User: The target is thioredoxin from Maribacter.

Target sequence: MKKSFKKNIGSDIPSLVHFYANWCTPCKLMTPILEQIEEEMGESLNVVEIDVEAKKKLARRYKIKSLPTLLIFKNGEPLWRQSGMIQKDDIKKAIIEFT

Starting antibody Fv, numbered sequentially along each chain: VH: EVQLVESGGGLVKPGGSLRLSCAASGYTFRLYIIHWVRQAPGKGLEWIGYIFSDGSQIHYNEKFKTRFTISVDKAKNSAYLQMNSLRAEDTAVYYCTREVMRISGLDYWGQGTLVTVSS VL: DIQMTQSPSSLSASVGDRVTITCRASEDIDDFLAWYQQKPGKVPKLLIYDADNLQTGVPSRFSGTGSGTDYTLTISSLQPEDVATYFCQQNDFGPLTFGQGTKLEIK

A model of the two together, with the target as the first chain:
């Protein structure tokens, strides 16, 4: 997981990272939205799902204090962060800004 | 090259207010965390709080939460520390410093700005 | 709040000596620990991050070890330019805290 996450966020294409937990009801609504975005953007986007209960140290590193939280990474750098529910179109706008 | 430059320090009477600025340069806009840390003369380092460079998250040392406010102006690439109801024990050099989140450490520090609270 | 306790508060050593400084956290901080050097009249400088990773540009005589609650900074062969105060700092979620500092002098 560490190697896979680090490799994904180091890519020169954007990585959309979703921090979630199984007990998080809004997170469950986010998953199909992210699947639609992934299908629409194809090879232009990496989508990564991080379970904060399974990856507690990673969640602590990025100061994940509420769920859901989305981050966009490119070349190892965090570029954008959003906590709470957000509309599909606003997520796509954020991705495009950093493409 | 990354640079952080603090300004706004000076002499102020007890009960007064002062606003410190931290201007960041030498990197493209990225999501970073700016911390404020102070050091009283001859003393150790004391963490005040942090703010994400986009303003999305702010966290304070509870000791300062009622008197100090941290903010950011993304357009100016700057962070601010507003200090109210200043006391003699607030006399210190105030630093801004950066955290990039990939590591557990504050990798760039400004030169500091001296705040002196005295009658 | 996680308290950080450094030992010793001060020490004197000779050039070439191996120096160790310890830092104890009041609870497990899972390697979210950094070490800083502050030379007289200068600003703090990051030496070690994530407990054992050497920051770029820091001489290889510096190293960090430890885990859980107990962490150590080592200078393998003390040099004159290492006169400074050294601080540990935890960043394990919530309020960040620094150790009280260790003042290192040359005999």
């Amino acid at each position: 997981m560490k190697k896979s996450f680090k490799k994904n966020i180091g890519s020169d294409i954007p990585s959309l990272v979703h921090f979630y937990a199984n007990w998080c009801t809004p997170c469950k609504l986010m998953t199909p939205i992210l699947e639609q975005i992934e299908e629409e953007m194809g090879e232009s986007l990496n989508v990564v799902e991080i379970d904060v209960e399974a990856k507690k140290k990673l969640a602590r590193r990025y100061k994940i204090k509420s769920l859901p939280t989305l981050l966009i990474f490119k070349n190892g750098e965090p570029l954008w962060r959003q906590s709470g529910m957000i509309q599909k179109d606003d997520i796509k706008k954020a991705i495009i800004e950093f493409t | 090259e990354v640079q952080l430059v603090e300004s706004g320090g000076g002499l102020v009477k007890p009960g007064g207010s002062l606003r410190l600025s931290c201007a960041a340069s030498g990197y493209t806009f990225r999501l970073y965390i700016i911390h404020w840390v102070r050091q009283a003369p001859g003393k150790g380092l004391e963490w005040i709080g942090y703010i994400f460079s986009d303003g999305s998250q702010i966290h304070y040392n509870e000791k300062f939460k009622t008197r100090f406010t941290i903010s950011v102006d993304k357009a100016k690439n700057s962070a601010y520390l507003q200090m109210n109801s200043l006391r003699a024990e607030d006399t210190a050099v105030y630093y801004c410093t950066r955290e990039v989140m990939r590591i557990s450490g504050l990798d760039y520090w400004g030169q500091g700005t001296l705040v002196t609270v005295s009658s | 709040d996680i308290q950080m306790t450094q030992s010793p508060s001060s020490l004197s050593a000779s050039v070439g000596d191996r120096v160790t400084i310890t830092c104890r956290a009041s609870e497990d901080i899972d390697d979210f620990l950094a070490w800083y050097q502050q030379k007289p009249g200068k600003v703090p400088k990051l030496l070690i991050y994530d407990a054992d990773n050497l920051q770029t540009g820091v001489p290889s005589r510096f190293s960090g070890t430890g885990s859980g609650t107990d962490y150590t900074l080592t200078i393998s062969s003390l040099q004159p330019e290492d006169v400074a105060t050294y601080f540990c700092q935890q960043n394990d979620f919530g309020p960040l805290t620094f150790g009280q500092g260790t003042k290192l002098e040359i005999k």

All structures and binding effects here are computed predictions, not measurements.

The first round pairs H:I33->L in CDR-H1 with H:S104->E in CDR-H3. H:I33 rests against the target's K63, and H:S104 grazes its R61. What happens?

Model: Predicted binding is sharply reduced. H:L33 still meets K63 and H:E104 forms a salt bridge with R61, but H:R102 loses its backbone hydrogen bond to R61 and H:M101 leaves P78. The new charge pair may come at the cost of CDR-H3's fit, though neither substitution can be blamed individually. The starting design remains the baseline.

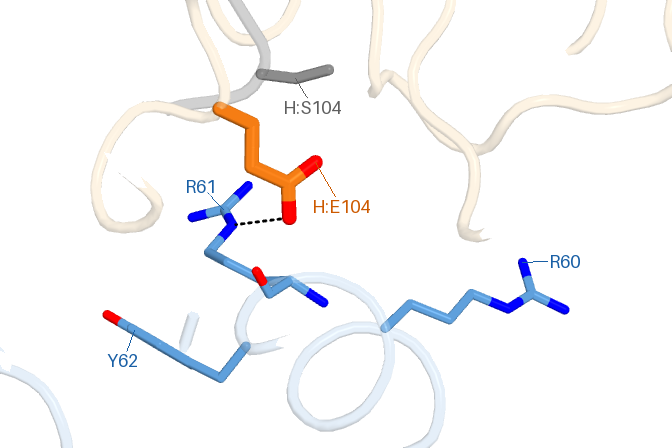
H:S104->E beside R60, R61 and Y62, with the old side chain gray, the new one orange and target residues blue. In every panel, a dashed line is a polar contact in that particular model; the discussion ignores those that don't recur across predictions.

User: What about H:I33->R alone, at that same contact with K63?

Model: It ranks far worse, and no reliable pose emerges. A long, positive side chain probably suits a spot beside a lysine poorly.

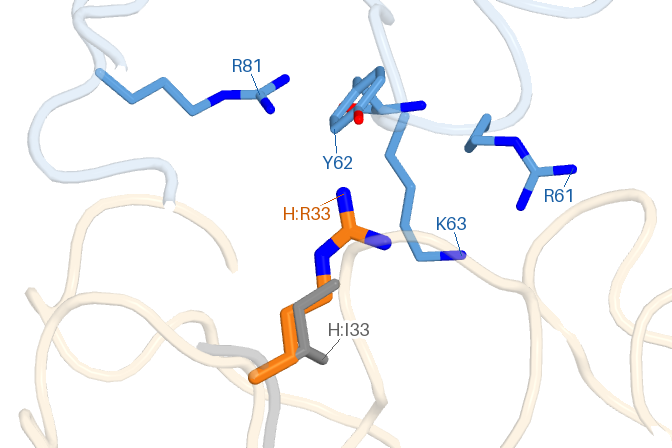
H:I33->R laid onto the earlier pose, near R61, Y62, K63 and R81.

User: Next come L:D52->S in CDR-L2 and L:L96->V in CDR-L3. Neither original residue keeps in contact with the target.

Model: Predicted binding is improved, and this pair enters the baseline. The new residues stay off the target too, so the contacts don't explain the gain.

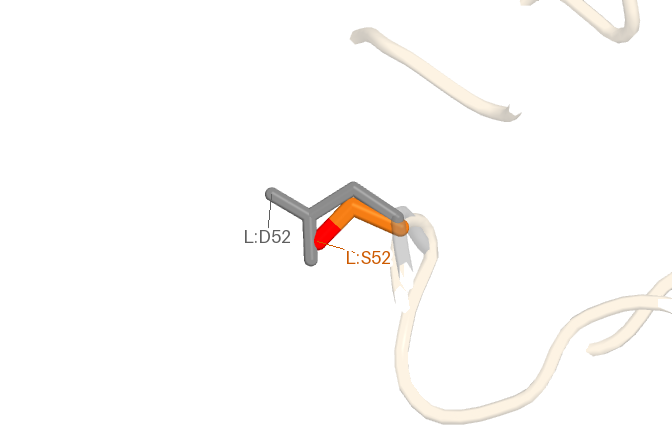
L:D52->S, with no target residue close enough to draw.

User: H:F52 in CDR-H2 lies against K63 and R81. How does H:F52->Y fare?

Model: It is strongly disfavored by the calculation, which cannot place the antibody with confidence. The space between those side chains may leave no room for an added hydroxyl.

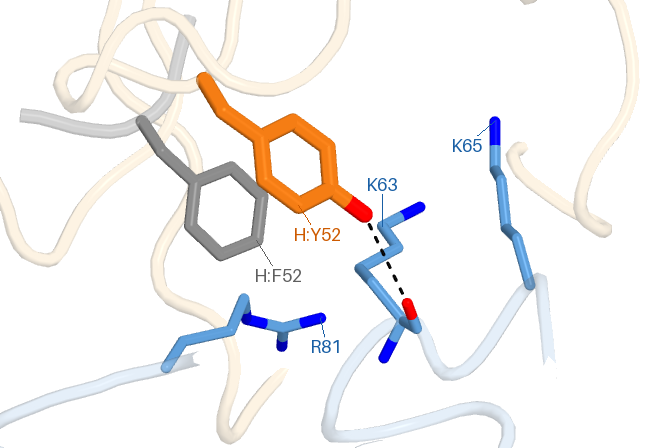
H:F52->Y with K63, K65 and R81.

User: And H:F29->Y in CDR-H1, where the phenylalanine touches the target's helical F98?

Model: This is predicted to stabilize the complex and joins the baseline. H:Y29 lies against the strand residue E77 and hydrogen-bonds to it, while H:Q57 gains a hydrogen bond to R81. The hydroxyl likely helps because a carboxylate is within reach.

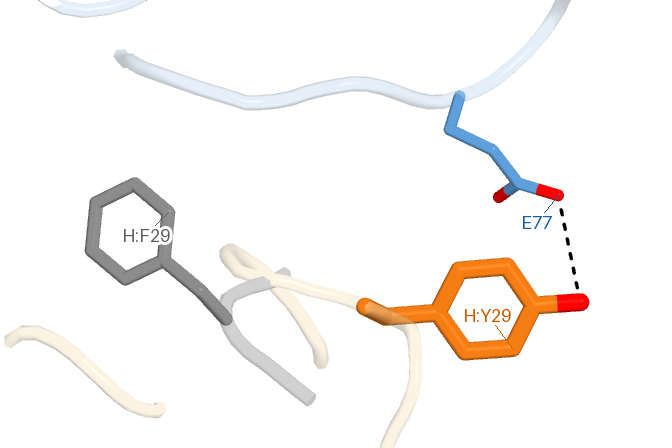
H:F29->Y near E77, with the old binder laid onto the new pose.

User: Now H:R30->V with H:S56->Y. H:R30 contacts L79 and F98 and pairs with E97, while H:S56, in CDR-H2, skims R81.

Model: Predicted binding is essentially unchanged, so the baseline stands. H:V30 sits against E77 and L79, and H:Y56 reaches R81 and hydrogen-bonds to S83. These gains may offset losing the E97 salt bridge and H:Y29's packing on E77.

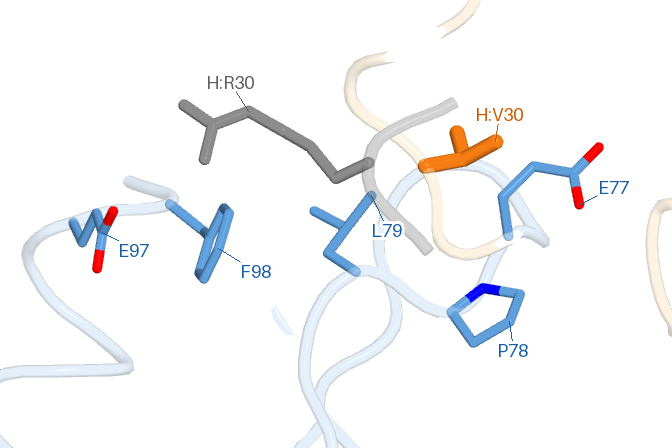
H:R30->V with E77, P78, L79, E97 and F98.

User: What of H:L31->S with H:Y50->G? The CDR-H1 leucine covers the strand at P78, L79 and W80, and the CDR-H2 tyrosine leans on K63.

Model: The pair is computed to be highly unfavorable. H:S31 makes a backbone hydrogen bond with P78 and still touches W80, but lets go of L79. H:G50 has no lasting contact. Both changes strip away nonpolar surface, a plausible cause.

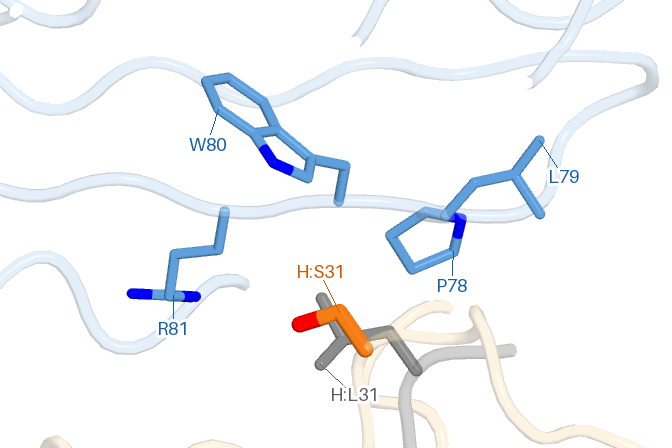
H:L31->S along P78, L79, W80 and R81.

User: The next round combines H:F52->V, at the K63 and R81 contact, with L:F32->L in CDR-L1, whose ring spans K57, R60 and R61 on a target helix.

Model: Predicted binding is greatly reduced. H:V52 only brushes R81, L:L32 misses R61, and H:R102 loses its salt bridge to E77. Flat rings probably cover long lysine and arginine side chains better than smaller, branched groups do, although the two effects can't be separated.

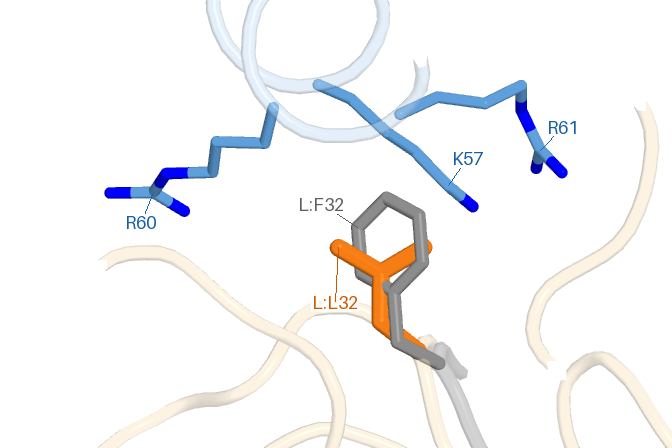
L:F32->L facing K57, R60 and R61.

User: How about H:Q57->W with H:M101->W? H:Q57 in CDR-H2 hydrogen-bonds to R81 and the K63 backbone and touches K65. H:M101 in CDR-H3 nestles against Y62 and P78.

Model: Together they are predicted to destabilize the complex severely. H:W101 adds contacts with K63 and R81, but H:W57 keeps only K65, and H:H59 loses its hydrogen bond to that lysine. The extra bulk seems to displace polar contacts.

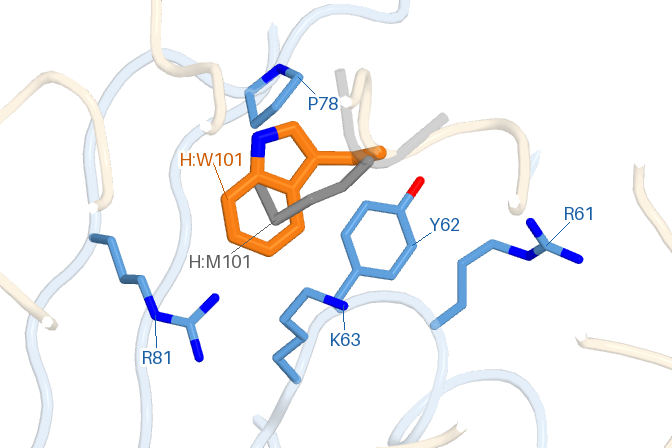
H:M101->W among R61, Y62, K63, P78 and R81.

User: Suppose H:Y29->F removes the hydroxyl at the E77 contact, alongside H:V100->T at a CDR-H3 position with no stable target contact.

Model: That ranks much worse. Neither new residue holds on to the target, and H:Q57 slips from K65 and R81. This agrees with the earlier preference for tyrosine, though H:T100 may contribute.

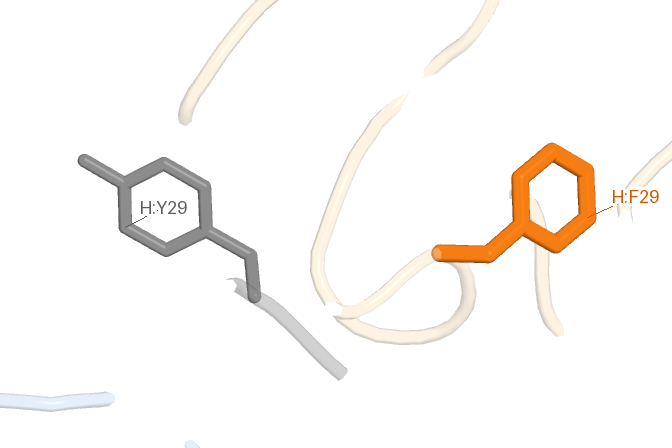
H:Y29->F, with the old binder laid onto the new pose and no target residue close enough to draw.

User: Then H:Q57->I with H:R102->Q? H:Q57 links K63, K65 and R81, while H:R102 in CDR-H3 pairs with E77 and bonds to R61 through its backbone.

Model: The calculation is about neutral, and the baseline is kept. H:I57 rests on R81. H:Q102 retains the bond to R61 and adds one to the G76 backbone. These replacements may make up for the lost salt bridge and H:Q57 hydrogen bonds.

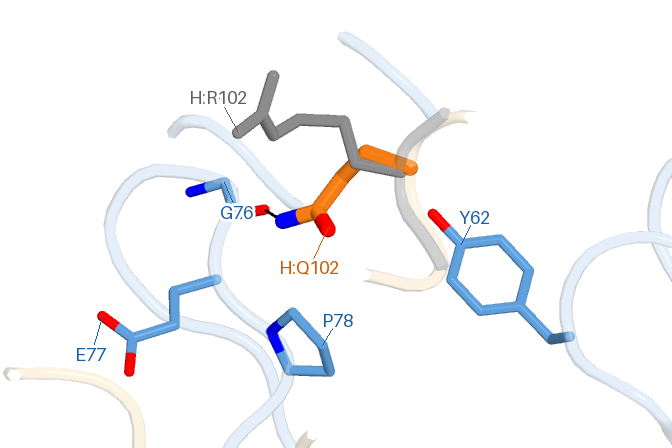
H:R102->Q near Y62, G76, E77 and P78.

User: What about H:D54->Q with H:M101->W? The CDR-H2 aspartate hardly reaches R81, and the methionine sits on Y62 and P78.

Model: Predicted binding is reduced. H:Q54 has no persistent contact, H:W101 touches the same residues as methionine, and H:Q57 loses R81. Tryptophan has now appeared in two disfavored pairs, which suggests a poor fit, but removing a negative charge near R81 could also matter.

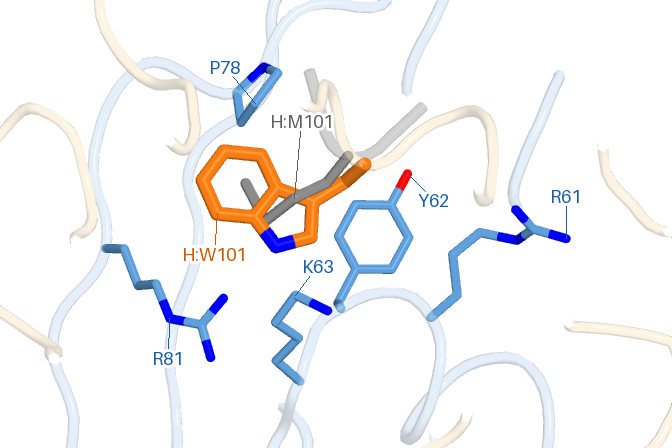
H:M101->W with R61, Y62, K63, P78 and R81.

User: H:I103 in CDR-H3 makes only glancing contact with R61. What does H:I103->P do?

Model: It is computed to be unfavorable. H:P103 is off the target, and neighboring H:R102 loses both R61 and E77, although H:M101 picks up a backbone hydrogen bond to R61. Proline's constrained backbone probably reshapes the loop.

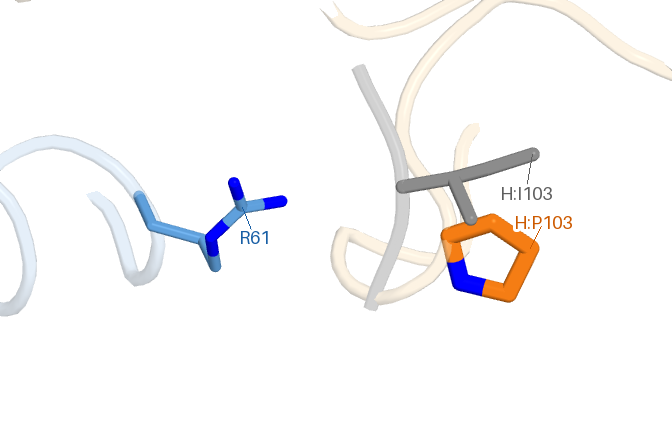
H:I103->P beside R61.

User: And H:Y50->V, replacing the ring against K63?

Model: This ranks worse. H:V50 falls short of the target, H:Q57 loses K65 and R81, and H:H59 loses its bond to K65. As the glycine variant also suggests, the ring may both cover K63 and support its CDR-H2 neighbors.

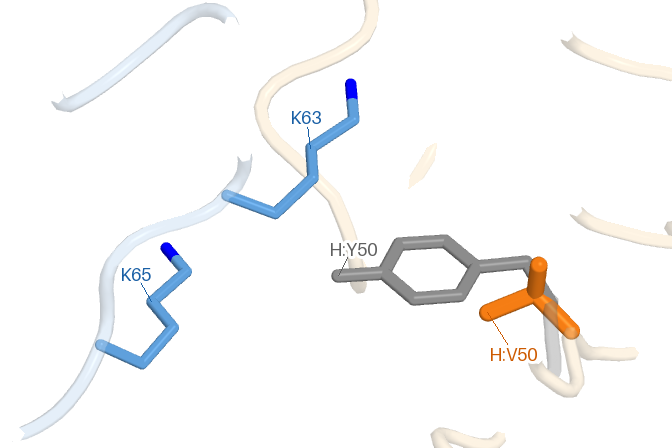
H:Y50->V with K63 and K65.

User: What does H:S104->T do, where serine grazes R61?

Model: Predicted binding is about unchanged, as is the faint contact with R61. An added methyl group alone seems to offer little, and the baseline keeps serine.

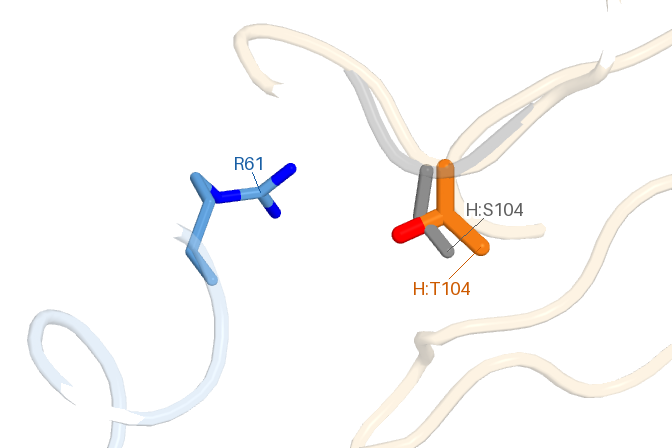
H:S104->T beside R61.

User: And H:S104->T, at that light R61 contact, together with H:G105->A? The glycine has no regular target contact.

Model: This combination is favored by the calculation and becomes the baseline. H:T104 now hydrogen-bonds to R61, while H:A105 stays off the target. Since threonine alone is neutral, the gain needs the alanine, which may steady the loop and position the hydroxyl. Whether alanine would suffice alone is unknown.

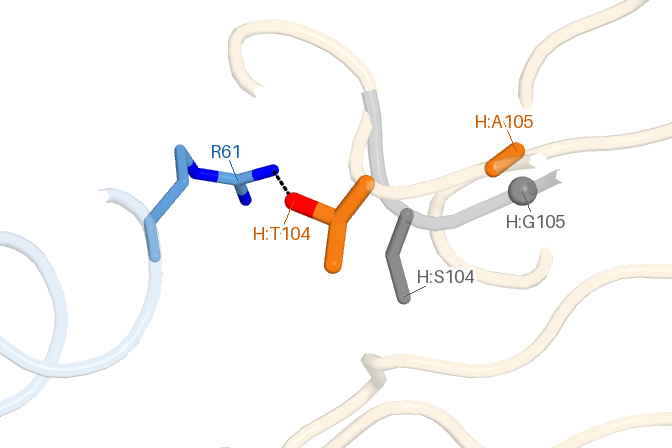
H:S104->T and H:G105->A near R61.

User: Which design is best overall?

Model: The current baseline, which ranks far better than the start and has a confidently predicted interface. It carries H:F29->Y, H:S104->T, H:G105->A, L:D52->S and L:L96->V.

Final sequence: VH: EVQLVESGGGLVKPGGSLRLSCAASGYTYRLYIIHWVRQAPGKGLEWIGYIFSDGSQIHYNEKFKTRFTISVDKAKNSAYLQMNSLRAEDTAVYYCTREVMRITALDYWGQGTLVTVSS VL: DIQMTQSPSSLSASVGDRVTITCRASEDIDDFLAWYQQKPGKVPKLLIYDASNLQTGVPSRFSGTGSGTDYTLTISSLQPEDVATYFCQQNDFGPVTFGQGTKLEIK

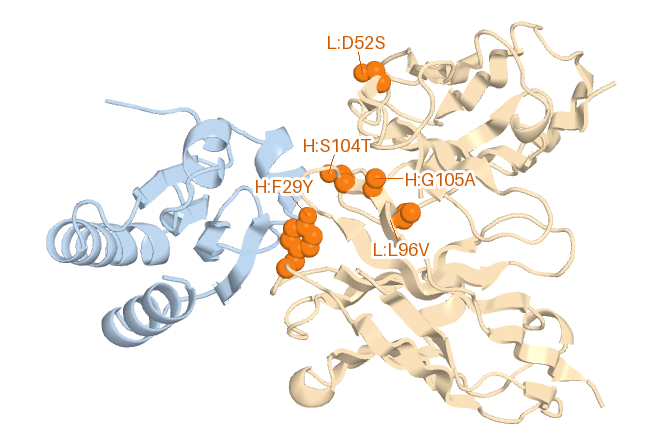
The final complex, with the target pale blue, the binder pale orange and side chains that differ from the start as orange spheres.

User: What does this target want from a binder?

Model: The predictions favor meeting its basic patch with aromatic rings and acids. On the helix, L:F32 covers K57, R60 and R61, with salt bridges from L:D30, L:D50 and L:D92. The loop residue K63 is surrounded by H:I33, H:Y50, H:F52 and L:F93, pairs with H:E99 and hydrogen-bonds to L:N91, while H:H59 holds K65. The acids are retained throughout, so their value is inferred from contacts.

Along the strand, the models favor nonpolar H:L31 and H:M101 around P78 and the H:Y29 hydroxyl at E77. Near R61, they favor H:T104 accompanied by H:A105. H:R30, H:S56, H:Q57 and H:R102 appear more tolerant, at least in the pairs tried.

They disfavor arginine at H:33, a hydroxyl on H:F52, proline at H:103 and shrinking the ring at H:50. Judging only from paired substitutions, they also argue against smaller residues at H:31, H:52 and L:32, tryptophan at H:101 and glutamate at H:104.